# Mutating a minibinder against arthropod adenine phosphoribosyltransferase

Target, adenine phosphoribosyltransferase: MDKKAKIELLRANLAEYPDFPKKGILFWDIFSILKEPELFHVLKDVLMETVKEIQPLPECIVALDARGFLFGPILSLELNIPFVPVRKPGKLPGELITSTYTKEYGEDSLALQLNSITNGQRVLIIDDLLATGGTLACAVEMVQKAGGNVIACLALIELEALNGRKLINKDIISLIKI

Starting minibinder: MSPEEQEEFAELAMEFLISIAIYAHQYRENGGSPEHLAKLKKHTREYADRLRKEFGSVPQVERAIARLYELQDQANQ

The two are predicted to dock like this:
Amino acid sequence: MDKKAKIELLRANLAEYPDFPKKGILFWDIFSILKEPELFHVLKDVLMETVKEIQPLPECIVALDARGFLFGPILSLELNIPFVPVRKPGKLPGELITSTYTKEYGEDSLALQLNSITNGQRVLIIDDLLATGGTLACAVEMVQKAGGNVIACLALIELEALNGRKLINKDIISLIKI
Amino acid sequence: MSPEEQEEFAELAMEFLISIAIYAHQYRENGGSPEHLAKLKKHTREYADRLRKEFGSVPQVERAIARLYELQDQANQ
């Protein structure tokens, strides 16, 4: 099965849940793929194929809490490179690089651990969903403040109508475009 | 808005925006069917009403509502 066919299979099995977490909201659930081991293997294969196309290869995986954590460590282990989490301040120990970013409708804060990124290190940032782009743009900024070189951002799902990629001056790879 | 209300507004408005983007996609993927357009319009109106009811008709809320209608109208072109 080629890469395009694998992506189409994943898209076809992405479940929708109306009225979650609140009435009127339509939630797209990545766990519908993860609970089926065969589909999860397909997802892993697509992710690895995609990352191997990035040249030069990344030297570090940065992922965003919470759903980016489902995929970042898998890539880190397969590539034998470090994994660095981005979380809200207060959920990481030690000294932190913290950044506040503007969401579409407010502000929020993210952090990564000081000295978790080596100066000049090639970084791939991964998350599950690219919507308005604020979270991913903040992650790019923080990695750059840490001295890292963001070579690409990878999202499983991109909501093209929200044009979040406009906010980000890095190569963006999305697997499923909606 | 209080800080707590501001955070609640931001989360709900973002979830509504994501939901409208998905309904707009479904409308386009189904060849612009009247059924999918009606669903898109219904949810956009309901979301706007809920934001005003819960957080008031203040400039910040009205900008969020305008964004929802902008997505709806973009899909209907």

All structures and changes in binding described here were computed, not measured in the lab.

## Round 1: Glu15→Met

Glu15, in the binder's first helix, rested against the target's Ile25. Mutating it to methionine was predicted to strengthen binding. Met15 kept that contact and also reached the target's Pro21, so its flexible side chain probably covered this nonpolar stretch of loop better than a carboxylate could. The variant became the parent, the design on which further mutations were made.

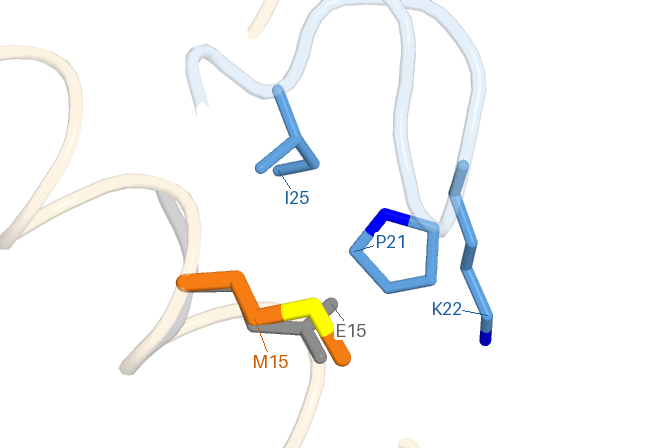
Glu15→Met, with the old side chain in gray, the new one in orange, and the target's Pro21, Lys22 and Ile25 in blue. Throughout, dashed lines are the polar contacts of just the one model drawn; a bond that most other predictions lack is treated as absent in the text.

## Round 2: Met14→Glu

The neighboring binder residue, Met14, touched the target's Glu104, Tyr105 and Thr132. Glutamate here was predicted to be neutral, and the parent was kept. Glu14 only grazed the target's Lys103, Tyr105 and Thr132, which suggested that methionine's closer packing had contributed little.

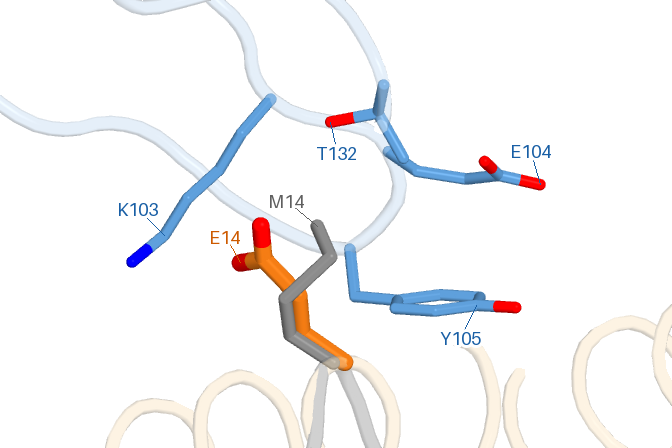
Met14→Glu beside the target's Lys103, Glu104, Tyr105 and Thr132.

## Round 3: Tyr47→Arg

Tyr47, in the binder's second helix, lay against the target's Gly24 and hydrogen-bonded to its backbone. With arginine, computed binding went down sharply, and the mutation was dropped. The variant could not be placed reliably on the target, so its contacts were unknown. Glycine leaves the backbone exposed, and a flat ring may have suited that surface better than a flexible, charged chain.

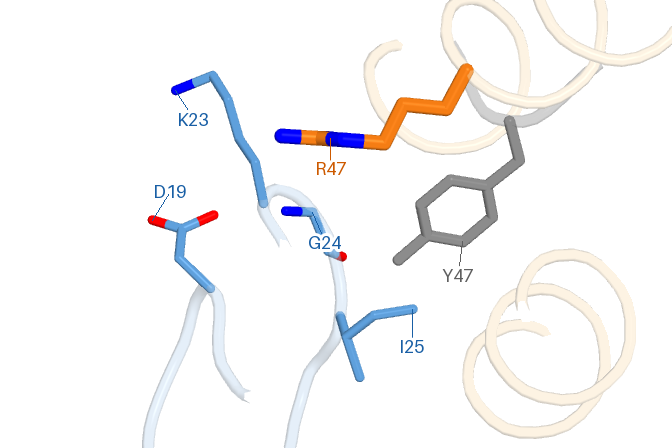
Tyr47→Arg, laid onto the parent's pose, near the target's Asp19, Lys23, Gly24 and Ile25.

## Round 4: His25→Tyr

In the binder's first helix, His25 hydrogen-bonded to the target's Arg11 and touched its Ile178. Tyrosine was predicted to be beneficial and was carried forward. Tyr25 preserved both contacts and added the target's Trp28. The longer reach of its ring may have supplied the advantage in this parent.

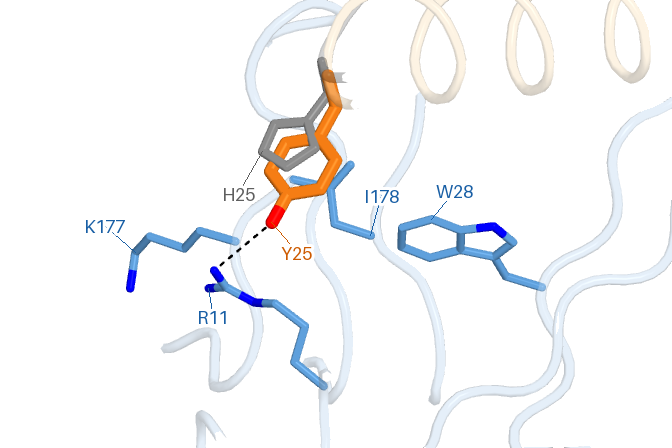
His25→Tyr among the target's Arg11, Trp28, Lys177 and Ile178.

## Round 5: Met14→Ser

The binder's Met14, still against the target's Glu104, Tyr105 and Thr132, was shortened to serine. Computed binding stayed about level, and methionine remained. Ser14 made only a glancing contact with Tyr105. With two very different replacements tolerated, this position appeared to carry little of the interface.

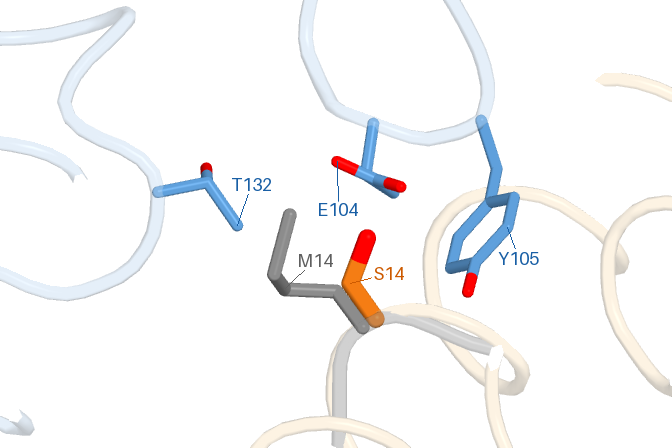
Met14→Ser next to the target's Glu104, Tyr105 and Thr132.

## Round 6: Phe16→Asp

Phe16, in the binder's first helix, leaned on the target's Ile25. The aspartate variant was expected to be a weaker binder and was set aside. Asp16 hardly reached Ile25, and a short, charged group was probably a poor substitute for a ring against that hydrocarbon side chain.

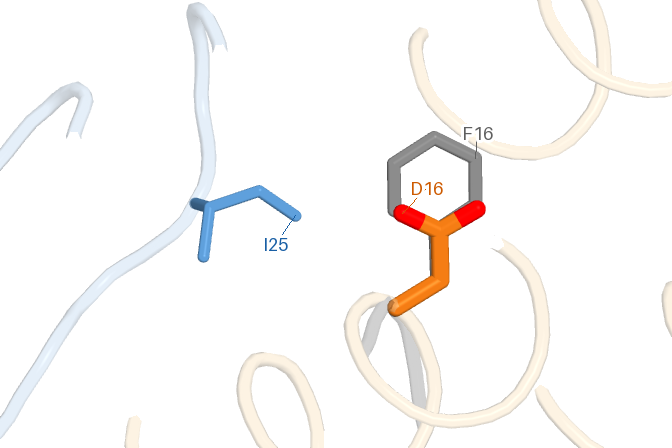
Phe16→Asp opposite the target's Ile25.

## Round 7: Tyr47→Phe

This mutation removed the hydroxyl from the binder's Tyr47, which both touched and hydrogen-bonded to the target's Gly24. Computed binding went up, making this the new parent. Phe47 lost the hydrogen bond but contacted the target's Gly24 and Ile25. Elsewhere on the binder, Tyr23 gained a hydrogen bond to the Gly24 backbone, His43 settled against Gly24, and Leu12 met the target's Lys22. The ring seemed to be what mattered, and removing the hydroxyl may have let the target loop sit more snugly.

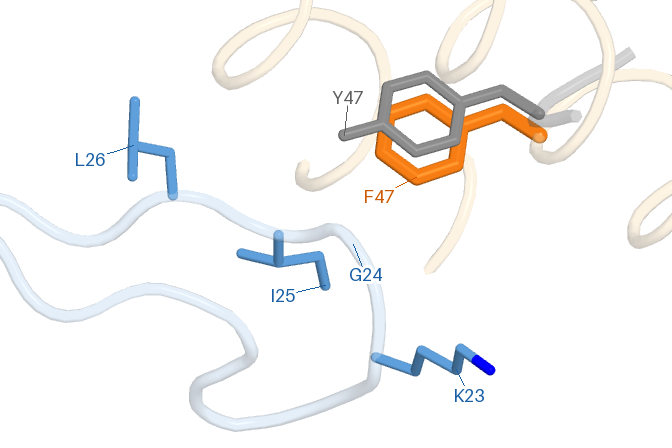
Tyr47→Phe alongside the target's Lys23, Gly24, Ile25 and Leu26.

## Round 8: Ala10→Leu/His43→Ser

Ala10, in the binder's first helix, sat against the target's Tyr105, while His43, in the second, touched the target's Gly24. Together the mutations were predicted to be strongly deleterious, and neither was kept. Leu10 contacted the target's Tyr105 and Gly106, Ser43 had no stable partner, and the binder's Met14 and Leu17 both lost the target's Glu104. Leucine's bulk may have pushed that loop away, but the loss of histidine could also have been responsible.

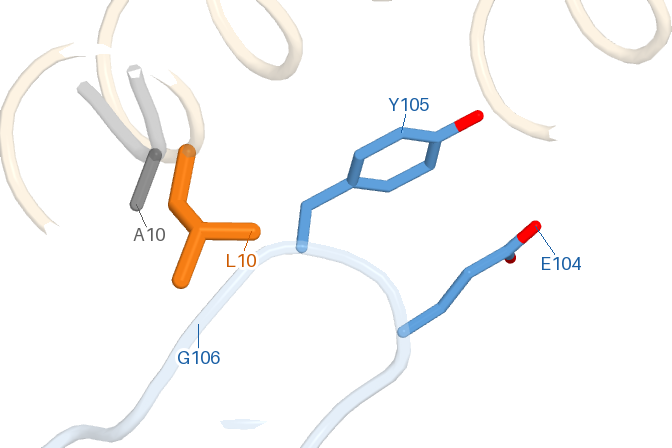
Ala10→Leu near the target's Glu104, Tyr105 and Gly106.

## Round 9: Leu17→Phe/Ser19→Phe

In the middle of the binder's first helix, Leu17 touched the target's Glu104, Tyr105 and Leu162, and Ser19 hydrogen-bonded to the backbone of the target's Leu26. Two phenylalanines were predicted to weaken binding greatly, so the parent stood. No dependable bound arrangement emerged. The rings may have overcrowded the interface, and Phe19 had no hydroxyl for hydrogen bonding, but the two effects could not be separated.

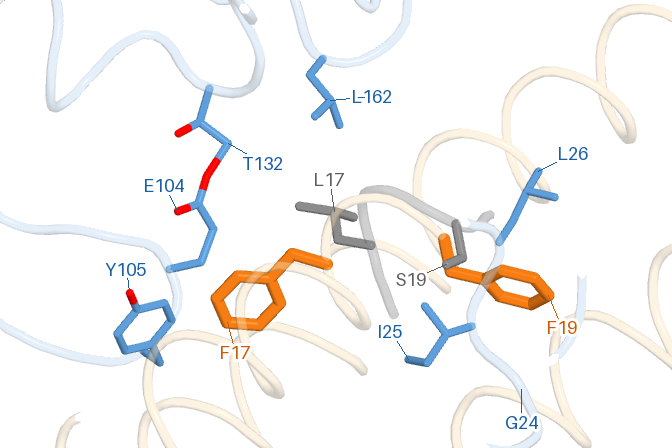
Leu17→Phe/Ser19→Phe with the target's Gly24, Ile25, Leu26, Glu104, Tyr105, Thr132 and Leu162.

## Round 10: Phe16→Tyr/Ala24→Leu

The binder's Phe16 rested on the target's Ile25, whereas Ala24, further along the same helix, made no lasting target contact. The pair was predicted to be helpful, and both entered the parent. Tyr16 stayed on Ile25, and Leu24 brushed the target's Ala161. In the binder's third helix, Arg67 gained packing against the target's Glu104, and Gln74 hydrogen-bonded to the Ala161 backbone. A small shift of that helix might explain the gain, though neither mutation could be credited alone.

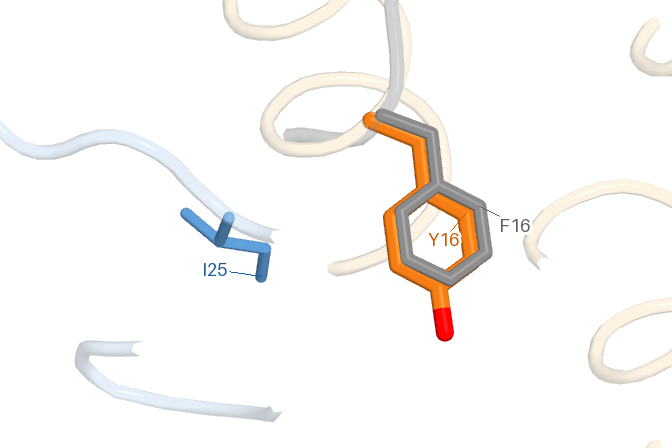
Phe16→Tyr beside the target's Ile25.

## Round 11: Ile18→Glu

Ile18, in the binder's first helix, contacted the target's Ala131 and Leu159. Glutamate was predicted to be harmless but offered no gain, so isoleucine stayed. Glu18 held both contacts, although the binder's Arg67 lost its packing against the target's Glu104. Glutamate's methylene groups perhaps supplied enough nonpolar surface to stand in for isoleucine.

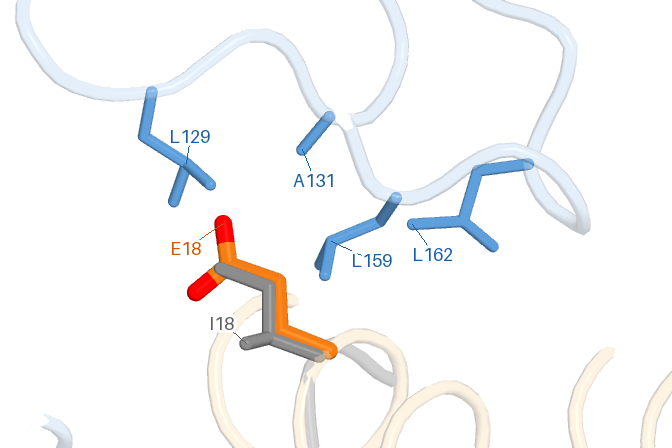
Ile18→Glu among the target's Leu129, Ala131, Leu159 and Leu162.

## Round 12: Ile18→Leu/Tyr23→Trp

The binder's Ile18 bridged the target's Ala131 and Leu159, while its Tyr23 touched the target's Leu26 and hydrogen-bonded to the Gly24 backbone. Computed binding went down with the double mutation, which was discarded. Trp23 kept tyrosine's contacts, but Leu18 lost Ala131, and the binder's Arg67 lost its packing against the target's Glu104. New contacts from the binder's Ser19, Tyr25 and Gln26 to the target's Ile25, Arg11 and Leu26, respectively, did not compensate. Either leucine's different branching or tryptophan's size may have spoiled the fit.

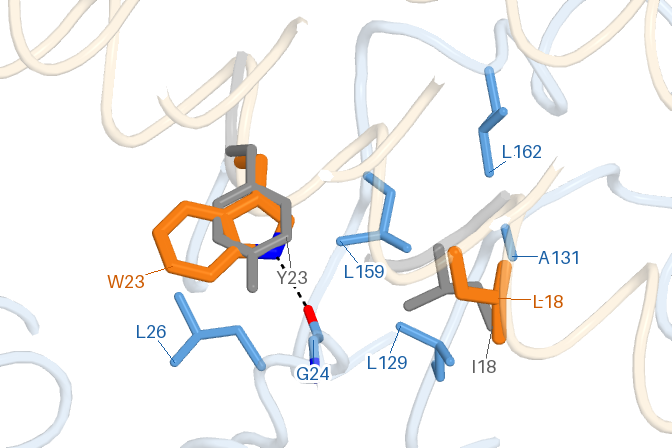
Ile18→Leu/Tyr23→Trp with the target's Gly24, Leu26, Leu129, Ala131, Leu159 and Leu162.

## Round 13: Val58→Thr/Gln60→Glu

Val58, in a binder loop, had no regular target partner, and Gln60, in the third helix, just skimmed the target's Tyr105. The mutations were predicted to be neutral and were not retained. Neither new residue engaged the target consistently, and the binder's Gln6 lost its hydrogen bond to the Tyr105 backbone. Both positions were probably too peripheral to matter much.

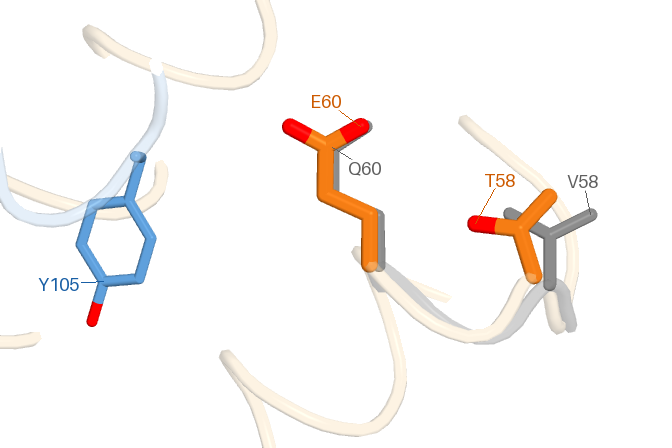
Val58→Thr/Gln60→Glu shown with the target's Tyr105.

## Round 14: Glu54→Lys

Glu54, in the binder's second helix, made marginal contact with the target's Lys22. Reversing its charge left computed binding essentially unchanged, and the parent was kept. Lys54 had no persistent target contact, suggesting that any attraction between the original opposite charges had been minor.

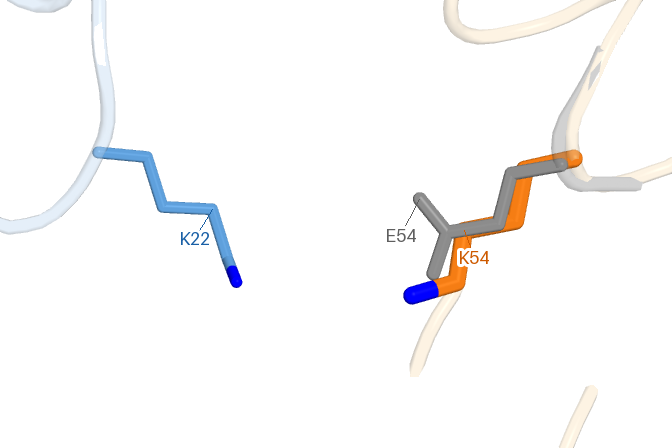
Glu54→Lys near the target's Lys22.

## Round 15: Tyr25→His

The binder's Tyr25, hydrogen-bonded to the target's Arg11 and touching its Trp28 and Ile178, was returned to histidine. The reversal was predicted to be neutral, and tyrosine stayed. His25 kept Arg11 and Ile178 but lost Trp28. The contacts did not explain the difference from round 4, though the intervening mutations may have made the Trp28 contact dispensable.

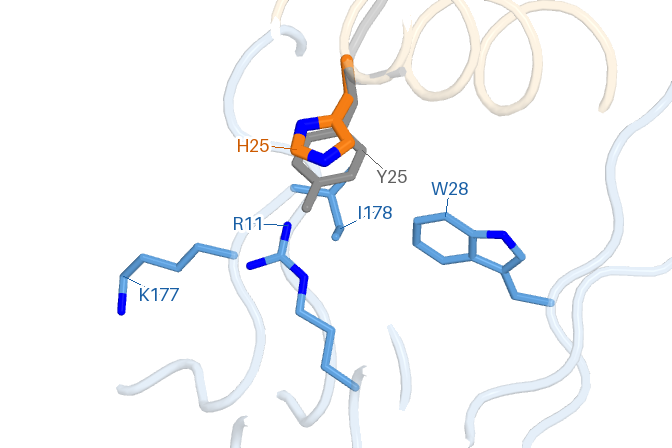
Tyr25→His among the target's Arg11, Trp28, Lys177 and Ile178.

## Round 16: Met15→Arg

The binder's Met15 lay across the target's Pro21 and Ile25. The arginine variant was expected to bind about as well as the parent and did not replace it. Arg15 kept both contacts, while the binder's Arg67 lost its packing against the target's Glu104. Arginine's long hydrocarbon stem probably did the same job as methionine.

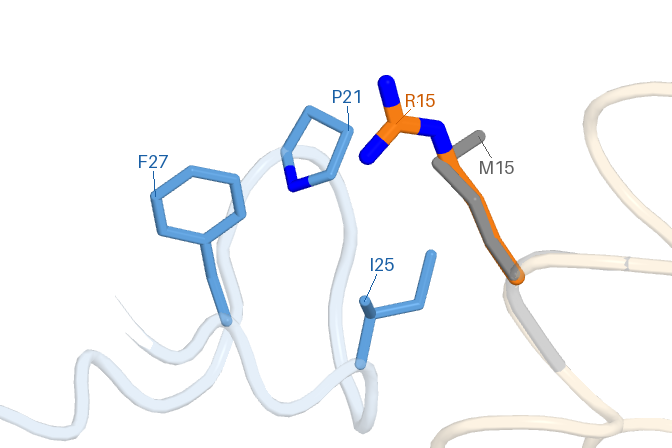
Met15→Arg beside the target's Pro21, Ile25 and Phe27.

## The final design and what the target favors

The best design was the parent from round 10, carrying Glu15→Met/Phe16→Tyr/Ala24→Leu/His25→Tyr/Tyr47→Phe. It was expected to be a far stronger binder than the starting design, and its interface was predicted with confidence.

Final minibinder: MSPEEQEEFAELAMMYLISIAIYLYQYRENGGSPEHLAKLKKHTREFADRLRKEFGSVPQVERAIARLYELQDQANQ

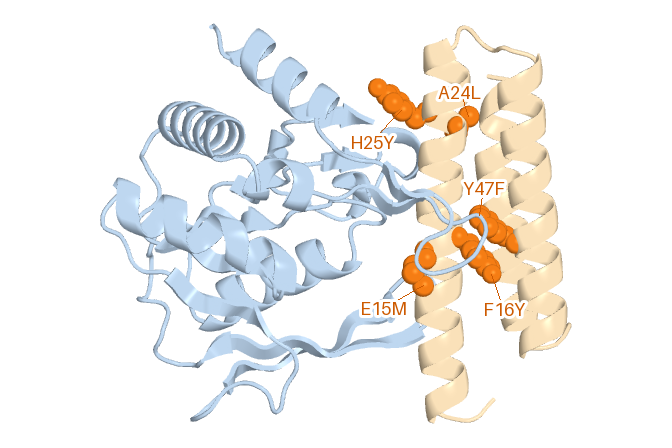
The final complex, with the target in pale blue, the binder in pale orange, and side chains that differ from the start as orange spheres.

The predictions favored a binder whose first helix carried most of the interface. Facing the target's Pro21 to Leu26, they preferred a long side chain such as methionine or arginine at binder position 15, an aromatic ring at 16, and phenylalanine at 47. The binder's Ser19, Tyr23 and Arg50 hydrogen-bonded to the backbone of that stretch.

Around the target's Glu104 and Tyr105, the favored design kept a small Ala10, an aliphatic Leu17 and a salt bridge from Arg67. Its Ile18 spanned the target's Ala131 and Leu159, and either tyrosine or histidine at 25 could hydrogen-bond to the target's Arg11. Binder Leu24 was favored in combination with Tyr16, while positions 14, 54, 58 and 60 tolerated the changes tried.

The predictions argued against trading the rings at binder positions 16 and 47 for aspartate and arginine, respectively. They also disfavored Ala10→Leu/His43→Ser, Leu17→Phe/Ser19→Phe and Ile18→Leu/Tyr23→Trp. Each pair enlarged a residue already touching the target, which made added bulk there a plausible hazard, although no single mutation isolated it.